Target, an HMA domain-containing protein from Marinomonas: MNLAFCHTVRLKFKQISSVDESLVMACLGQLEYVDRIHFESKKSIISFRYDASQLELDIVIDVLDALGIRLYRDSYWWRCKLAFVYYLERNIRSNARHVPHCCGKPPNGLRR

Starting nanobody, numbered sequentially along its chain: QVQLVESGGGLVQAGGSLRLSCAASGLDFDSANSGWFRQAPGKEREFVAAIFGKSTTIYADSVKGRFTISRDNSKNTQYLQMNSLKPEDTAVYYCAAKSGPYFFSPGGDYYWGQGTQVTVSS

Predicted complex (target, then binder):
């Protein structure tokens, strides 16, 4: 796992209290490039860190969906947060695949 | 128009092996999430194994190390190799597939086969 391309996510899910946490941990623990998995069962939130250059968030969500844990999308706030997580993932993946373009000189704003 | 057809179930003694097959039409396993679920009498359907994306395999803890999921893309068929079978593995096994990432198909447009019975005698 390359820490330079990791980001931590905190996402809300449905039906988390009806599922055995140890079973979910056993399945998620099989994913390469995911760690720091934490359940906030009272809030129906799962938090984790993943290497976005190696793994797509969709894979994690699909695993949870197969276990009966569906992503919560009913509120505008959680949909906006999800969109922001995907945006960050896309930027991380783009940076991991390309050599950054180096400017010939520093930006003028560096001094102030 | 999507069809998933399971085969390979049957009766086997404990410690034995079976290989389940699932042939798909109307859906391409190469571009789908696909897997196996099972339902024992009096219990809810449970996850067994799946392939997500190109090559990410996930197993339920109860079958890990004994079962192996695989695909043959040239035949558009997925398989579940079941070794060291136990009476607790007795269930109807269902092939399942979903044709896209959850974000683009929320709520799961899952396709299901009719199921194949696996019975493990002690």

All structures and effects on binding described here were computed, so they are reasonable guesses and not measurements.

## Step 1: N33K and F103W

N33K with F103W was predicted to render the binder far less potent at binding the target. In CDR1, lysine replaced a hydrogen bond to target D62 with a salt bridge and packing. In CDR3, tryptophan lay against target Y86, as phenylalanine had. These contacts did not explain the drop, and the starting design remained the current lead.

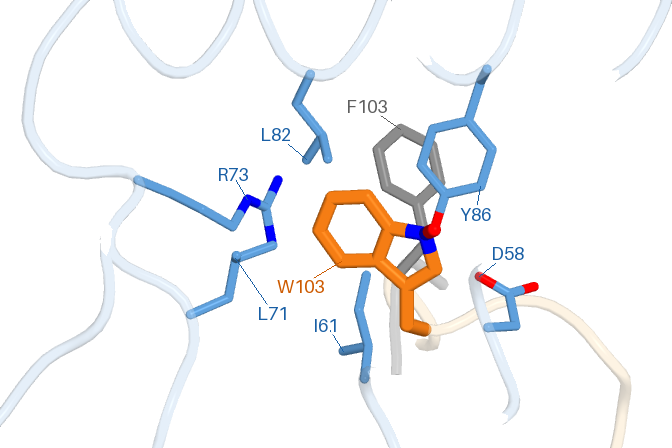
F103W near target D58, R73 and Y86, with the old side chain in gray, the new one in orange and target residues in blue. In every panel, a dashed line is a polar contact in that particular model; some don't hold up in repeat predictions, and the text doesn't count them.

## Step 2: F103L and Y110M

In this binder, the CDR3 swaps F103L and Y110M sharply reduced predicted binding. L103 still rested on target Y86, while M110 gave up the tyrosine's faint contacts with target D62, D65 and A66. One or both aromatic rings may have helped shape the loop. Neither swap was kept.

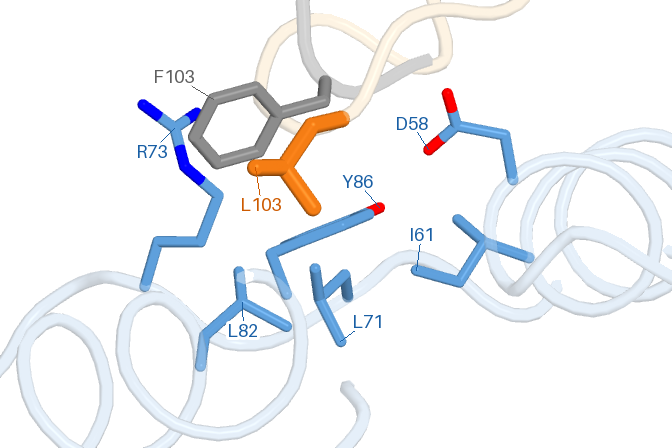
F103L among target D58, I61, L71 and Y86.

## Step 3: T56Q and I58G

The affinity of the T56Q and I58G variant was estimated to be far below that of the current lead, so it was dropped. In CDR2, T56 had rested on target I59, and I58 had covered target C27, Q30, L31 and V63. The variant could not be placed reliably on the target. Glycine has no side chain, so it plausibly left that mostly nonpolar patch bare, though T56Q may also have contributed.

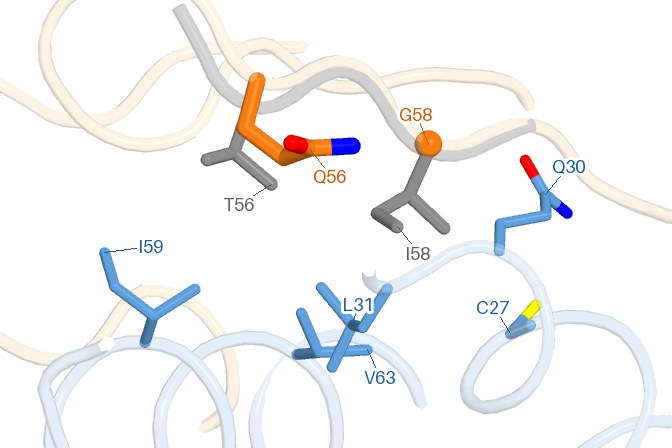
I58G and T56Q laid onto the earlier design's pose, beside target C27, Q30, L31, I59 and V63.

## Step 4: Y59W and Y110L

Following Y59W and Y110L, the binder was expected to bind much more weakly, and the current lead stood. Y59 in CDR2 had made a backbone hydrogen bond to target Q30, while binder Y110 had only grazed the target. Tryptophan could in principle keep a backbone bond, but the variant's binding position was too uncertain to show what had changed.

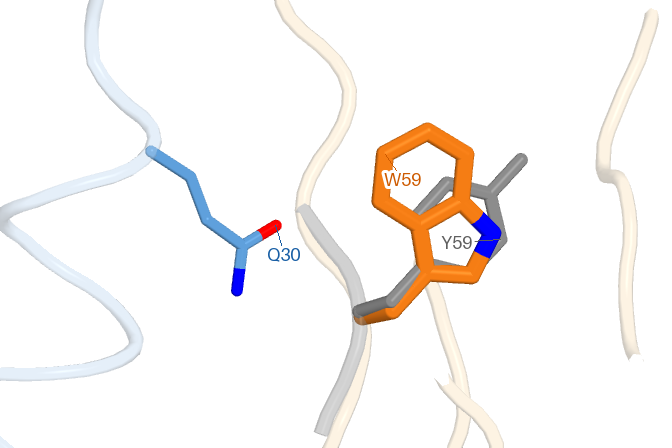
Y59W next to target Q30.

## Step 5: G53Y and F103Y

Against the current lead, G53Y with F103Y was predicted to leave binding about unchanged. G53 in CDR2 had scarcely reached target I59, whereas tyrosine packed against target E56, D58 and I59 and hydrogen-bonded to E56. Y103 stayed on target Y86 and added a backbone hydrogen bond to target D58.

Binder K54 gained a salt bridge to target E56 but also came near the like charge of target R93. Binder F52 and D61 lost their packing on target I59 and A26, respectively. The gains and losses may have cancelled, and the pair was not adopted.

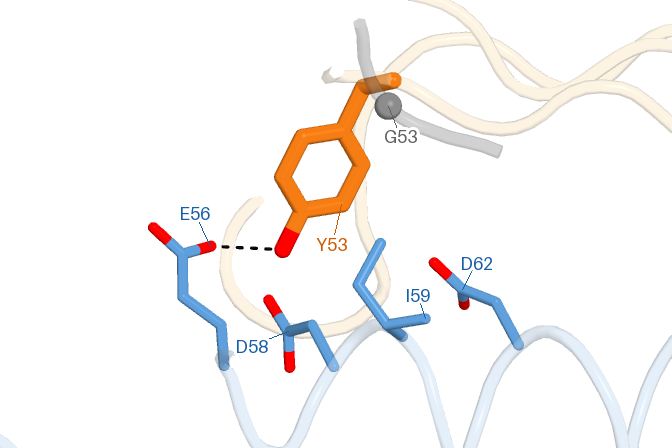
G53Y beside target E56, D58, I59 and D62.

## Step 6: I58F and Y59H

I58F with Y59H rendered the binder far less potent in the prediction, and both swaps were discarded. The original residues had covered the patch around target C27 and bonded to target Q30, but no dependable arrangement emerged for their replacements. A rigid phenyl ring may have been too bulky at binder position 58, although its effect could not be separated from that of Y59H.

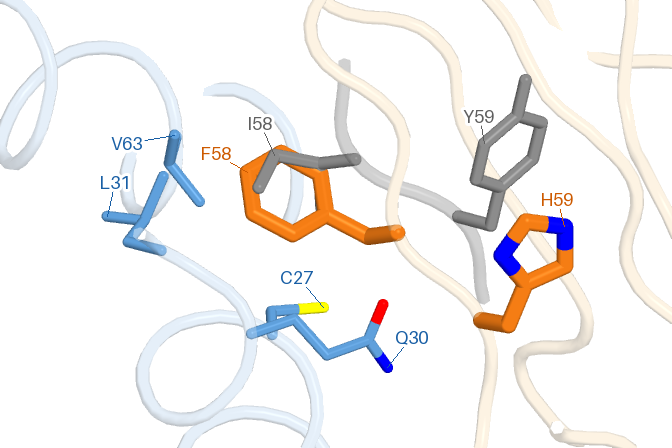
I58F and Y59H with target C27, Q30, L31 and V63.

## Step 7: I58V and F103Y

In this binder, I58V and F103Y boosted predicted binding, and the variant became the current lead. Valine kept isoleucine's branched, nonpolar character with one carbon fewer, and of the four earlier partners it packed only against target C27. Y103 lightly brushed target D58, where F103 had rested on target Y86. These sparser contacts did not account for the gain, and neither swap could be credited alone.

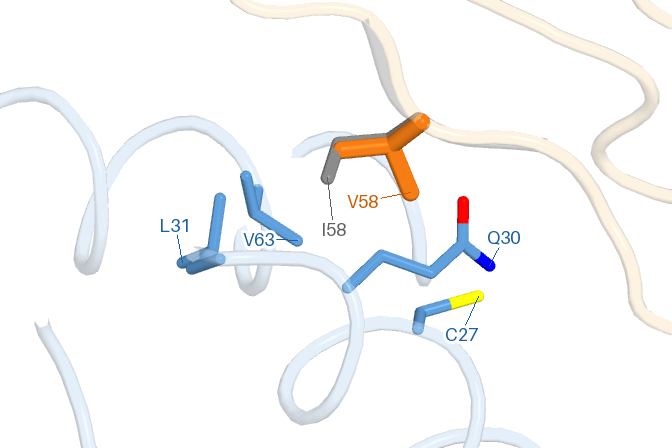
I58V facing target C27, Q30, L31 and V63.

## Step 8: F52Y and G107Y

The F52Y and G107Y variant's affinity was estimated to be lower than that of the current lead, which was retained. F52 in CDR2 had spanned target I59, D62, V63 and A66, and tyrosine kept all but A66. In CDR3, Y107 found no lasting partner where glycine had skimmed target R70, and binder Y102 came off target L71. The added hydroxyl at 52 may have suited the largely nonpolar surface poorly, or CDR3 may have needed glycine's flexibility.

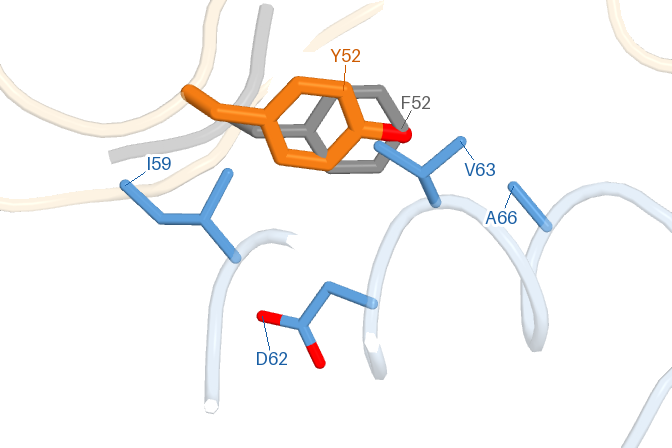
F52Y over target I59, D62, V63 and A66.

## Step 9: P101S and F104G

Following P101S and F104G in CDR3, the binder was predicted to bind more strongly, and both swaps joined the current lead. P101 had hardly met target D58. Serine packed against it and hydrogen-bonded to target D62 through both backbone and side chain. F104 had lacked a stable contact, whereas G104 made backbone hydrogen bonds to target D58, R73 and Y86.

Binder S105 also gained a hydrogen bond to target R73, while binder P106 lost its packing there and binder Y102 left target I61 and L71. Replacing proline frees a backbone NH, and glycine permits turns that other residues resist, so together they probably let the loop trade packing for polar bonds.

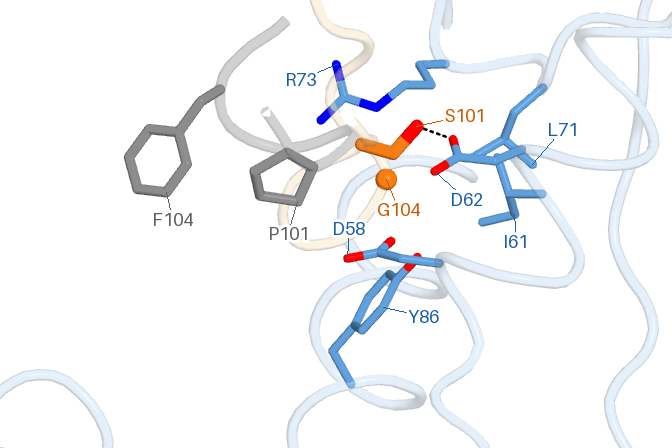
F104G and P101S, with the old binder laid onto the new pose, near target D58, D62, R73 and Y86.

## Step 10: F52P and G100Y

Against the current lead, F52P with G100Y was predicted to make a far poorer binder, and it was set aside. The variant had no trustworthy placement. Proline removed the ring that had covered the target helix from I59 to A66, and may have distorted CDR2. That seemed the likelier cause, since G100 had only brushed target D62, but crowding by the new tyrosine was also possible.

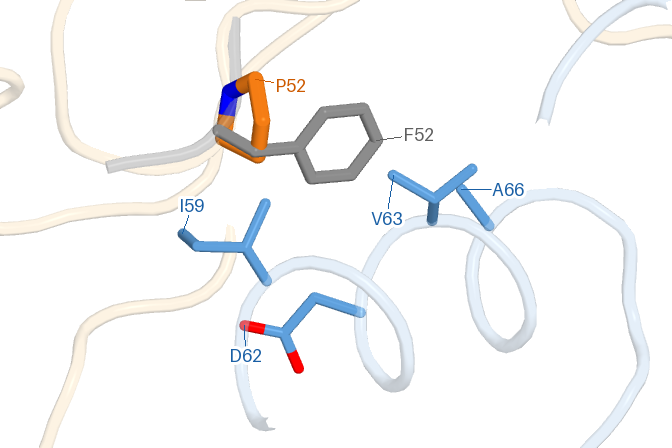
F52P laid onto the earlier design's pose, with target I59, D62, V63 and A66.

## Step 11: S34T and G100R

S34T with G100R rendered the binder, as modelled, neither more nor less potent. Position 34 in CDR1 had no persistent target contact with either residue. In CDR3, R100 only grazed target D62, as glycine had, and formed no salt bridge despite the opposite charges. The current lead was kept.

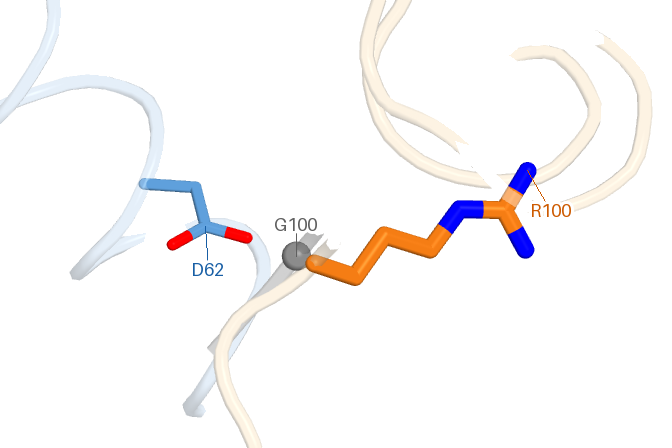
G100R near target D62.

## Step 12: Y103H and S105V

In this binder, Y103H and S105V did not appreciably alter predicted binding and were not carried forward. In the current lead, Y103 by now rested on target Y86 and made a backbone hydrogen bond to target D58. Histidine, another polar ring, preserved both. V105 lost serine's hydrogen bond to target R73, and binder Y110 slipped off target A66, which suggested that neither contact was essential.

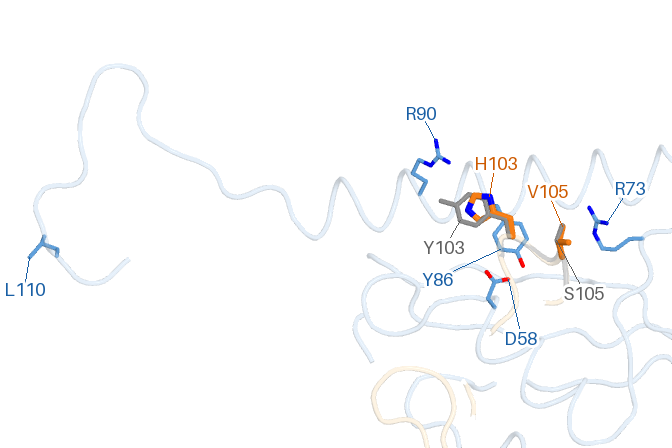
Y103H and S105V among target D58, R73, Y86 and R90.

## Step 13: N33R and Y110R

The affinity of the N33R and Y110R variant was estimated to fall below that of the current lead, so neither swap was kept. R33 lay across target D58, I59 and D62 but lost asparagine's hydrogen bond to D62. R110 exchanged packing on target A66 for salt bridges to target D62 and D65.

Elsewhere the binder gained contacts with target L31 and D58, but its F52, T56 and D61 came away from target A66, I59 and A26, respectively. The long arginines may have shifted the binder enough to outweigh the charge pairing.

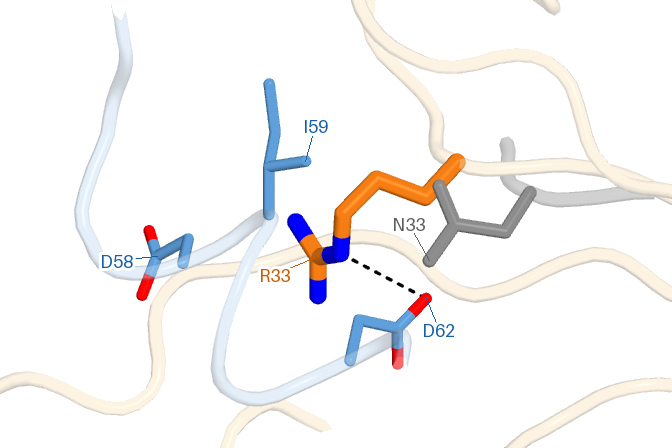
N33R beside target D58, I59 and D62.

## Step 14: G100R and S105Y

Following G100R and S105Y, the binder was expected to bind about as strongly as before, and the current lead stayed. R100 again made only glancing contact with target D62. Y105 packed against target R73 in place of serine's hydrogen bond. Aromatic rings often sit well against arginine, so this may have been an even exchange.

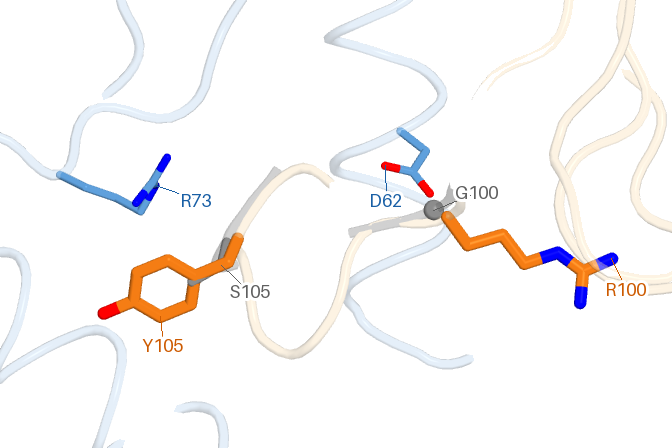
S105Y and G100R with target D62 and R73.

## Step 15: V58P and P106A

Against the current lead, V58P with P106A was predicted to leave a much poorer binder, and both were dropped. V58 had been resting on target C27 and V63, while P106 had just skimmed target R73. The variant's position on the target was unresolved. Adding proline could have disrupted the CDR2 strand, and removing one could have loosened CDR3.

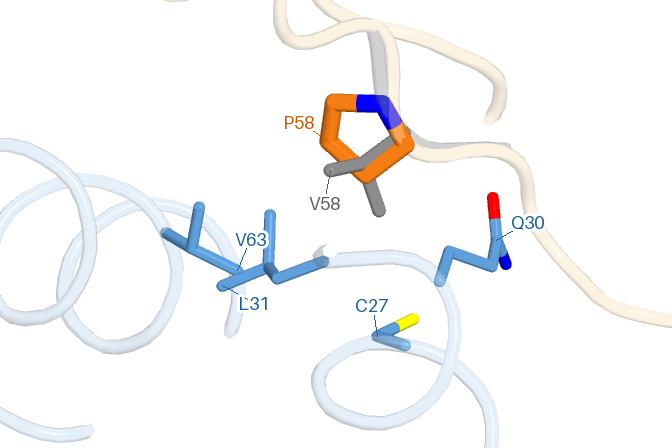
V58P laid onto the earlier design's pose, near target C27, Q30, L31 and V63.

## Step 16: T56M and Y103F

T56M with Y103F was computed to render the binder far less potent, and the current lead was retained. M56 reached target L31 and L55 instead of I59. F103 still lay on target Y86 but lost the backbone hydrogen bond to target D58. Binder G104 also lost its bond to D58, and binder S101 lost its packing there and its backbone bond to target D62. The tyrosine hydroxyl may have steadied the loop indirectly, or methionine may have displaced the binder.

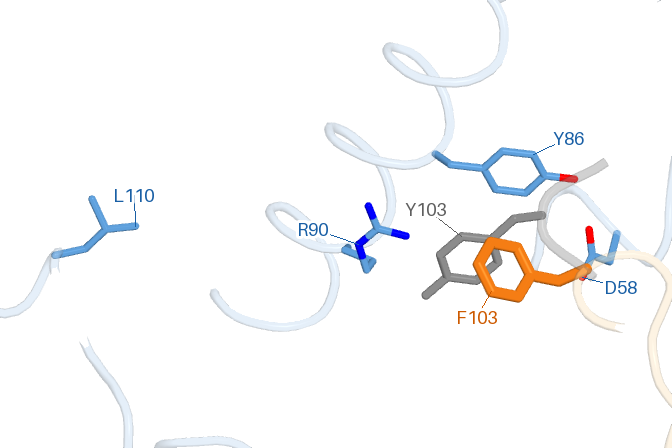
Y103F among target D58, Y86 and R90.

## The best design

The best design came from step 9 and carried I58V, P101S, F103Y and F104G. It was predicted to bind far better than the starting nanobody, and its interface was modelled with confidence.

Final sequence: QVQLVESGGGLVQAGGSLRLSCAASGLDFDSANSGWFRQAPGKEREFVAAIFGKSTTVYADSVKGRFTISRDNSKNTQYLQMNSLKPEDTAVYYCAAKSGSYYGSPGGDYYWGQGTQVTVSS

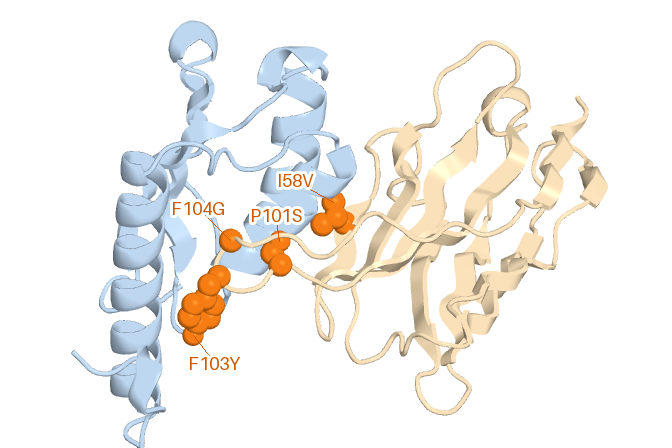
The whole final complex, with the target in pale blue, the binder in pale orange and the side chains that differ from the start as orange spheres.

## What the target wants from a binder

The predictions favored nonpolar cover for the target's helices: binder F52 across I59, D62, V63 and A66, framework F37 and F47 around A66 and L67, and a compact branched side chain at binder 58 against C27 and V63. Binder T56 rested on target I59. The polar links ran from binder N33 to target D62, binder K98 to target D65, and the backbone of binder Y59 to target Q30.

In CDR3, they favored a backbone able to hydrogen-bond to target D58, D62, R73 and Y86, with serine at 101, glycine at 104 and a polar ring, tyrosine or histidine, at 103. Binder position 105 tolerated valine or tyrosine, and 100 tolerated arginine, without predicted gain.

The predictions disfavored variants with glycine, phenylalanine or proline at binder 58, replacements for F52, Y59 or Y110, longer side chains at 56, or long basic ones at 33. Every swap came paired with another, so these warnings are inferences. New salt bridges to the target's acidic residues were never enough to improve predicted binding.